# Fitting a helical minibinder to a Photobacterium orphan protein

How does a small protein hold on to a surface crowded with carboxylates? Charged side chains are comfortable in water, so pairing them across an interface repays only part of the cost of drying them out, and exposed nonpolar groups need partners of a suitable shape. That was the problem posed by our target, an orphan protein from Photobacterium, of which this sequence may be a single domain.

The target sequence: MDKQQAIYQIMSFGPERDSAFSIYLNAEPSADNAPFIVTKPLLIKVLNKYLTHEIDDDDLEQWANLINFRDDIDGDAIEDWLYALGNQEMMGNNGNKKANIERMLALLNHQ

The starting binder, 85 residues in three helices: MAEEREERRKLRREIRKLRREINELRAEVFEKGSKKQKKLFKKIVRKFIKLYELARKVKNPEEKDKLRLKIAKAKLKELKKALKQ

Co-folded model of the target and the binder:
Amino acid sequence: MDKQQAIYQIMSFGPERDSAFSIYLNAEPSADNAPFIVTKPLLIKVLNKYLTHEIDDDDLEQWANLINFRDDIDGDAIEDWLYALGNQEMMGNNGNKKANIERMLALLNHQ
Amino acid sequence: MAEEREERRKLRREIRKLRREINELRAEVFEKGSKKQKKLFKKIVRKFIKLYELARKVKNPEEKDKLRLKIAKAKLKELKKALKQ
């Protein structure tokens, strides 16, 4: 599995995520490699995994942190959504995190 | 059963509190902080992403949340120490 495939497994919560995470973290940083682009379809996939309970709100927050704090992952295409996901506690919907995610998904699917 | 659900809800509430404290610290560092403080914040967060990934593998939900709480506590402590707050 190459680095791009490893990042995709990590970012999609794919079946090979554990081995992909080892490959990615042990890979040497390279300033000349093009970043992995996080797309709106990929975000939709991740939000659906949250709603089906494959991942939880902790997983989703750490997913957003990975994008925000890794130079080789580019989240510009989903910036508005990424901000909301990284600050869910500040969004102020006690017990309504599922409802916030459902609203985000509805907006994404209508674009 | 009722006691276990309440204990897990207490764990989840404490985790949320620690996340809020970390997010408030993030906001302060990236609005007012020095370039050095921003770099230290990023370095520490990257370190703890690996630990959260290990916690994700834990199958028992209560044990997973206990581990997440320990990680969040350690993360906040390390951030405060590194940022001189």

Every structure and binding outcome here came from prediction, and none from measurement. A script chose the replacements, and each mutant was built on the best design so far, the current lead, and compared with it. We began with the starting binder, which could not be placed on the target with any confidence.

## 1. F41V, Y52F and K75Y

The first mutant shrank F41 and removed the hydroxyl of Y52, both in the binder's second helix, and put an aromatic ring at K75 in the third. None had reliable contacts beforehand. Once these replacements were introduced, the design became a weaker predicted binder. Its placement stayed uncertain, so no contact could explain the loss, and we kept the starting design.

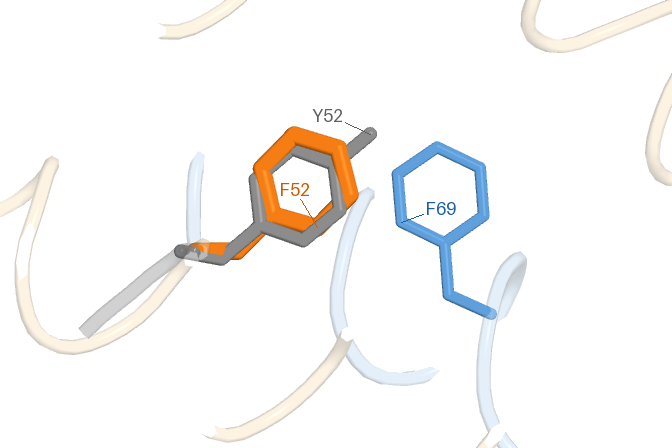
Y52F near target F69, with the old binder laid onto the new pose, the old side chain in gray, the new one in orange and target residues in blue. In every panel, a dashed line is a polar contact in that particular model; the text counts only contacts that most of the models share.

## 2. E53Q

Next, E53 in the second helix, with no known partner, traded its carboxylate for a neutral amide. By the model's reckoning, this mutant was a weaker binder than the current lead. The charge may have been useful, but without a trustworthy complex that was only a guess.

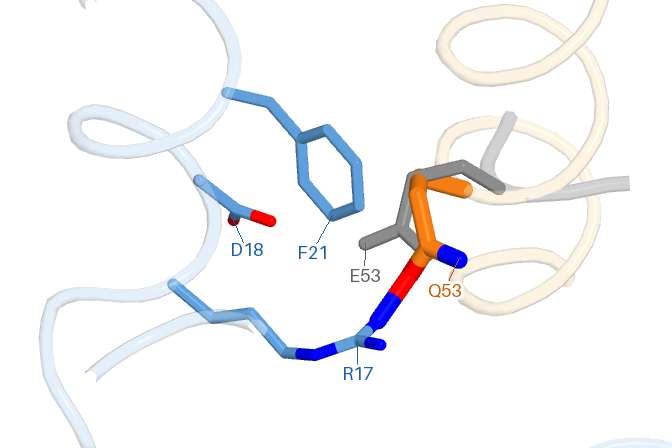
E53Q with target R17, D18 and F21.

## 3. I49V

I49, also in the second helix and without established contacts, was shortened by one carbon. The replacement was predicted to disfavor binding. Valine offers less nonpolar surface, though the pose remained too uncertain to say whether that mattered.

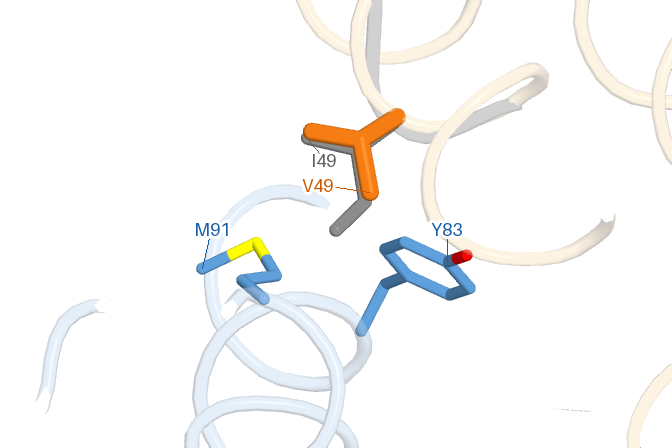
I49V with target Y83 and M91, the old binder laid onto the new pose.

## 4. R26L, K57Q and R68K

This mutant changed one basic residue in each helix, neutralizing R26 and K57 while keeping the charge at 68. Their partners were unknown. The verdict from the prediction was that the set seemed to hurt binding. Losing two positive charges might be costly against an acidic target, but again there was no dependable structure to consult. The starting design remained the current lead.

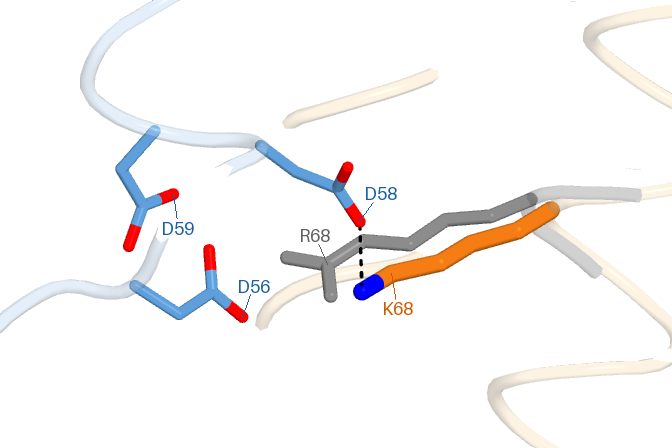
R68K with target D56, D58 and D59.

## 5. R16E, Y52F and R68K

Here a charge reversal in the first helix, R16E, accompanied Y52F and R68K, all at positions still lacking defined contacts. The calculation said that the combination probably improved binding, and all three were carried forward.

Now we had a complex to read. Binder E16 formed a salt bridge with target K97, although it also lay near the like charge of target D57. Binder F52 rested against target Q62, and binder K68 bridged target D56 and D58. It was tempting to credit R16E, since the other two had appeared in unsuccessful mutants, but they had different companions there and none was tested alone.

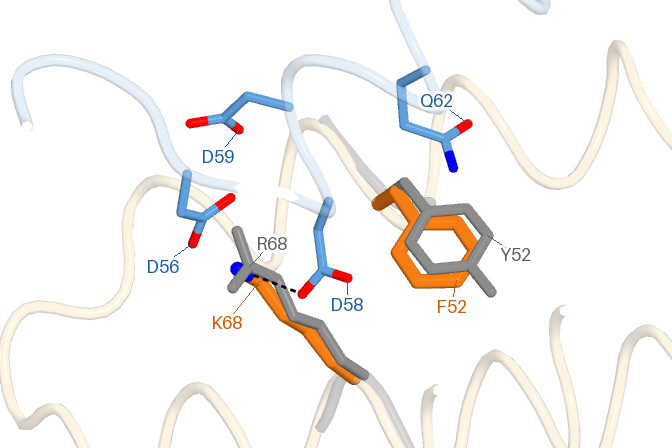
R68K and Y52F with target D56, D58, D59 and Q62.

## 6. R20Q, N23H and E53Q

In the first helix, binder R20 only grazed target E89, and N23 only grazed target E61. Binder E53 was more involved, lying against target R17 and F21 and forming a salt bridge with R17, close to the negative charge of target D18. With all three replaced, the design became a much weaker predicted binder and lost its defined pose, so the current lead stood. The missing salt bridge was a plausible cause, consistent with E53Q faring poorly alone, although the other replacements could have contributed.

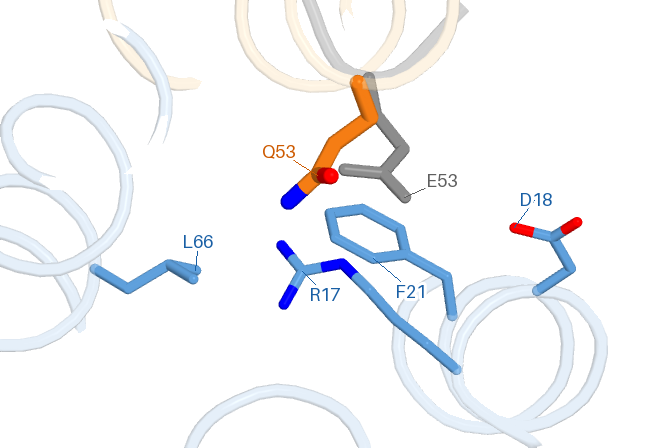
E53Q with target R17, D18, F21 and L66, the mutant laid onto the earlier design's pose.

## 7. R56K

Binder R56, in the second helix, lay against target F13 and D59 and formed a salt bridge with D59, despite having target R17 nearby. Lysine preserved its charge. In the model's estimate, the mutant bound far more weakly than the current lead, and it could no longer be placed reliably. Because this was a single replacement, we could infer that positive charge alone was insufficient. Arginine's longer reach and flat guanidinium group, with its several hydrogen bond donors, may have suited this spot better.

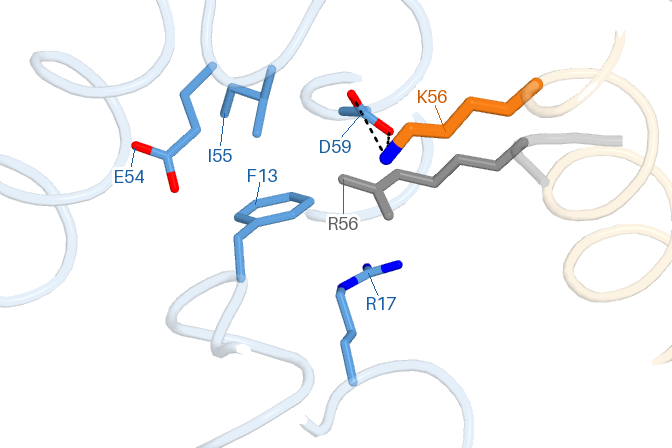
R56K with target F13, R17, E54, I55 and D59.

## 8. N23H, E24K and K39A

Binder N23 had made only glancing contact with target E61. Its neighbor E24, and K39 in the second helix, had no persistent partners. Together, the three replacements were predicted to favor binding strongly, and this mutant became the current lead.

Binder H23 now hydrogen-bonded to target E61 and lay against it, while K24 and A39 made no lasting contact. The histidine offered the most visible explanation, but it was not isolated, and it had also been present in mutant 6. The other two might have acted through overall charge or helix stability.

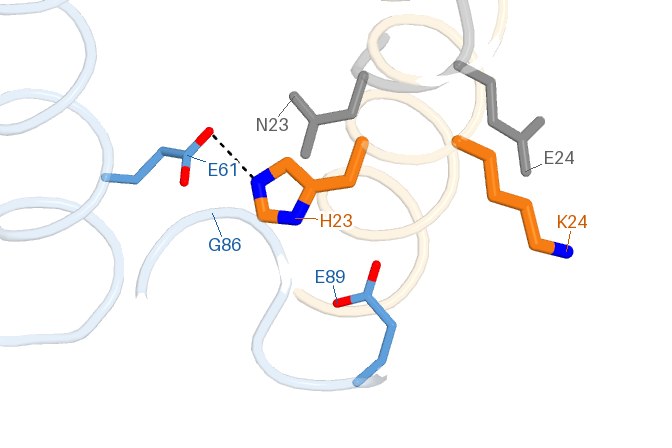
N23H and E24K with target E61, G86 and E89.

## 9. R8V, R13A and E53H

Binder R8 and R13, in the first helix, had no regular contact with the target. E53 held its salt bridge to target R17 and touched target F21. The computed verdict on replacing all three was that it seemed to hurt binding badly, and the mutant was set aside.

Binder H53 hydrogen-bonded to target R17 and D18 and lay against D18 and F21, while V8 and A13 stayed out of contact. Yet the salt bridge at 53 was gone, as was another between binder R12 and target D58. The new hydrogen bonds apparently did not compensate, though removing two arginines may also have weakened the general attraction to the target.

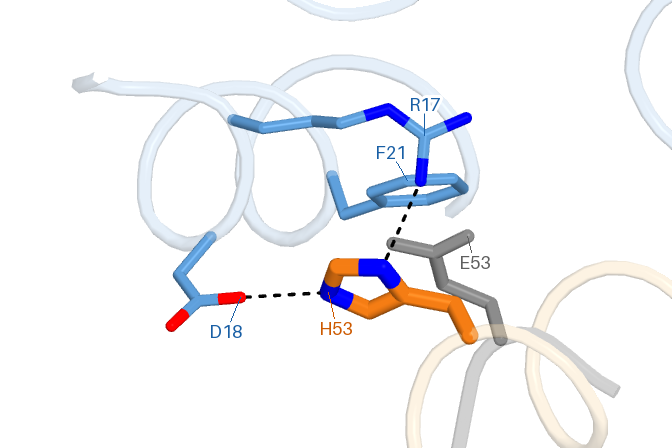
E53H with target R17, D18 and F21.

## 10. K50T, F52T and R56I

All three positions lay in the second helix, where K50 touched target L25, F52 touched target Q62, and R56 paired with target D59. According to the model, these replacements probably impaired binding severely. No credible pose survived, and the current lead was retained. The new side chains were all shorter and beta-branched, which could have cost both reach and helix stability, and isoleucine could not form a salt bridge.

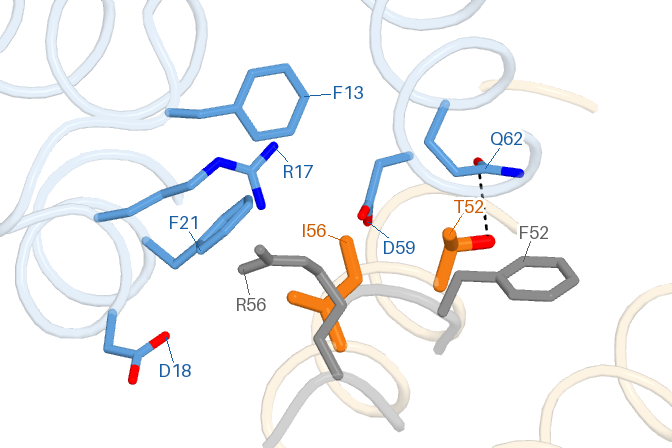
R56I and F52T with target F13, R17, D18, F21, D59 and Q62.

## 11. R46L

Binder R46, in the second helix, lay against target F69 and R70 and donated a hydrogen bond to the backbone of F69. Once leucine was introduced, the design became a tighter predicted binder, and we carried it forward.

L46 gave up the hydrogen bond but kept contact with both residues, and binder I49 gained a contact with target Q62. This gain belonged to a single replacement. A compact nonpolar side chain likely suited the phenyl ring of F69, while avoiding a positive charge beside R70.

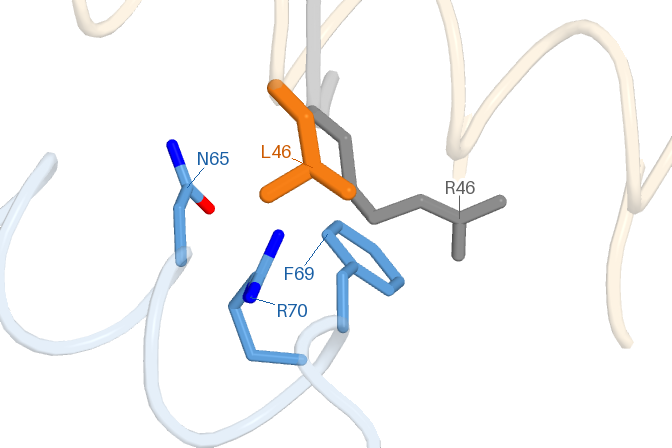
R46L with target N65, F69 and R70.

## 12. R19F, K57Y and K68R

Binder R19, in the first helix, rested on target E61 near the like charge of target K97. Binder K57 formed a salt bridge with target D18, and K68 did so with target D56 and D58. By the model's reckoning, the mutant was a far weaker binder than the current lead, and its position on the target became uncertain. Putting aromatic rings in place of two cations beside carboxylates was a likely problem, although the blame could not be divided among the three replacements.

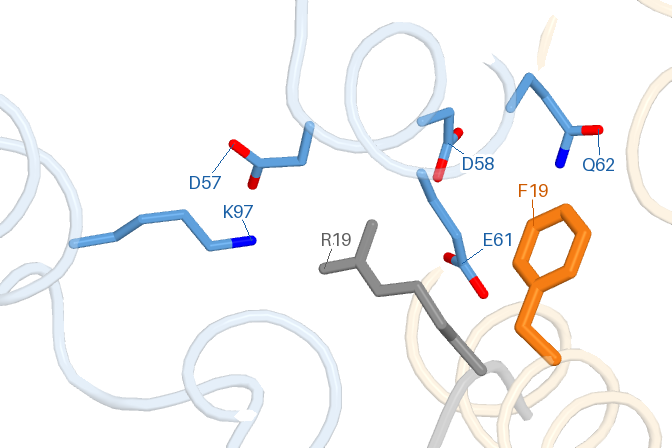
R19F with target D57, D58, E61, Q62 and K97.

## 13. R19P

This time binder R19, lying against target E61, was replaced alone. Proline at this position was predicted to disfavor binding strongly, and the current lead stayed. P19 made no sustained contact with the target. Proline also lacks the backbone NH that a helix needs, so the loss may have reflected a distorted first helix as much as a missing arginine.

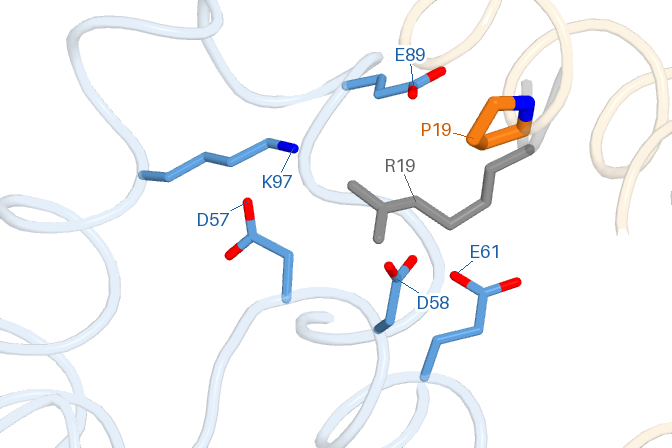
R19P with target D57, D58, E61, E89 and K97.

## 14. H23N, I49T and K68H

This mutant changed a contact in each helix. Binder H23 hydrogen-bonded to target E61, I49 nestled among target F21, Q62, N65 and L66, and K68 bridged target D56 and D58. The prediction's verdict was that the set seemed to hurt binding greatly, leaving no reliable pose and no reason to keep it.

Threonine brought a hydroxyl to a partly nonpolar site, histidine at 68 would be mostly uncharged, and asparagine at 23 had previously made little contact. Any of these could have contributed.

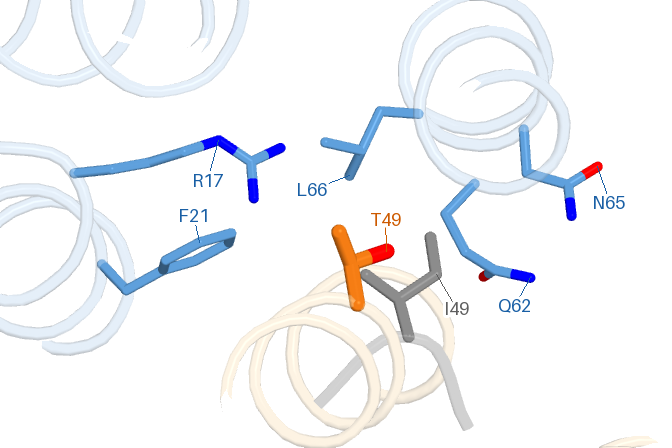
I49T with target R17, F21, Q62, N65 and L66.

## 15. R12H, F52A and R56K

Binder R12 and R56 formed salt bridges with target D58 and D59 respectively, and F52 lay against target Q62. The calculation indicated that replacing them probably impaired binding by a wide margin, so the current lead held.

Binder H12 had no lasting partner, and A52 scarcely reached target Q62. Binder H23 lost its packing against target E61, and I49 its contact with target N65. Elsewhere, binder R19 gained a salt bridge with target E61, while E53 came close to the like charge of target D59. K56 did keep the salt bridge to D59, so lysine could make that pair, and the loss here may have come from several weakened contacts together.

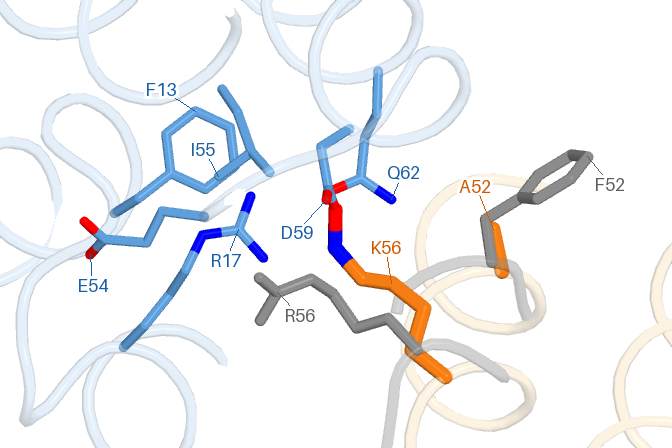
R56K and F52A with target F13, R17, E54, I55, D59 and Q62.

## 16. R12K, L46Y and R56M

Binder R12 paired with target D58, L46 lay against target F69 and R70, and R56 paired with target D59. Once lysine, tyrosine and methionine took their places, the design became a much weaker predicted binder with no dependable pose. Methionine could not pair with D59, and tyrosine may have been too bulky beside F69, but their separate effects, and that of R12K, were unresolved.

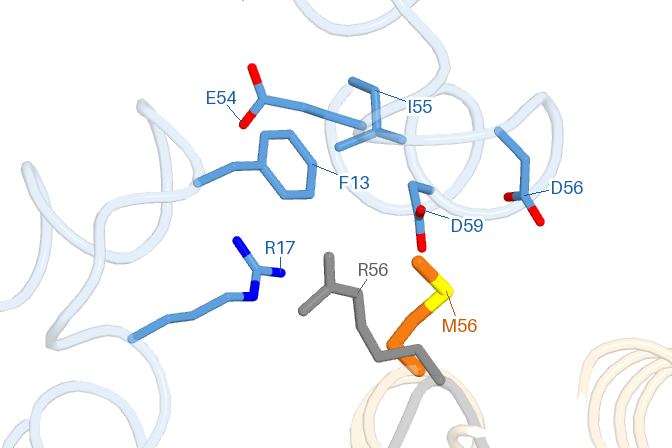
R56M with target F13, R17, E54, I55, D56 and D59, the mutant laid onto the earlier design's pose.

## The best design and what the target wanted

Mutant 11 was the best overall, carrying R16E, N23H, E24K, K39A, R46L, Y52F and R68K. It had a confidently modelled interface and was predicted to bind far better than the start.

Its sequence: MAEEREERRKLRREIEKLRREIHKLRAEVFEKGSKKQKALFKKIVLKFIKLFELARKVKNPEEKDKLKLKIAKAKLKELKKALKQ

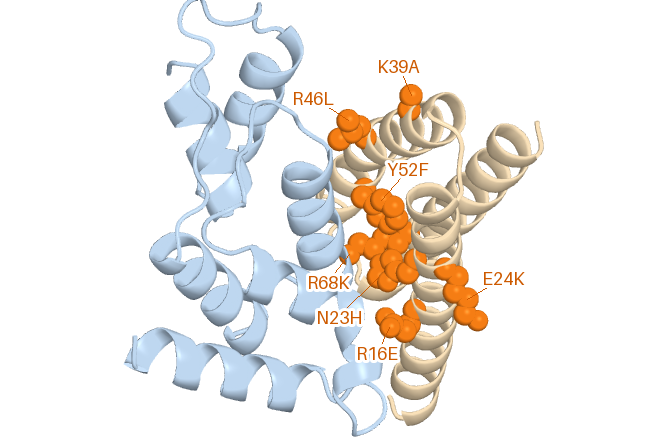
The whole final complex, with the target in pale blue, the binder in pale orange and side chains that differ from the start as orange spheres.

The predictions favored a largely nonpolar strip along the binder's second helix. Binder F41, K42, V45 and L46, joined by F30 from the first helix, gathered around target F69. Binder I49 sat among target F21, Q62, N65 and L66, with F52 against target Q62 and the aliphatic stem of K50 probably supplying its contact with target L25. Leucine was preferred to arginine at 46.

Around that strip, the predictions favored charges matched to individual partners. Binder R12, R56 and K68 met the target's acidic cluster of D56, D58 and D59, and binder K57 met target D18. Acidic binder residues had a place too, E53 opposite target R17 and E16 opposite target K97, while binder R19 and H23 engaged target E61.

The clearest things to avoid, on the evidence of single replacements, were lysine for arginine at 56 and proline at 19. Losing the carboxylate at 53 or shrinking 49 also went with weaker predicted binding, as did small side chains at 52, though that evidence came from combined replacements or uncertain poses.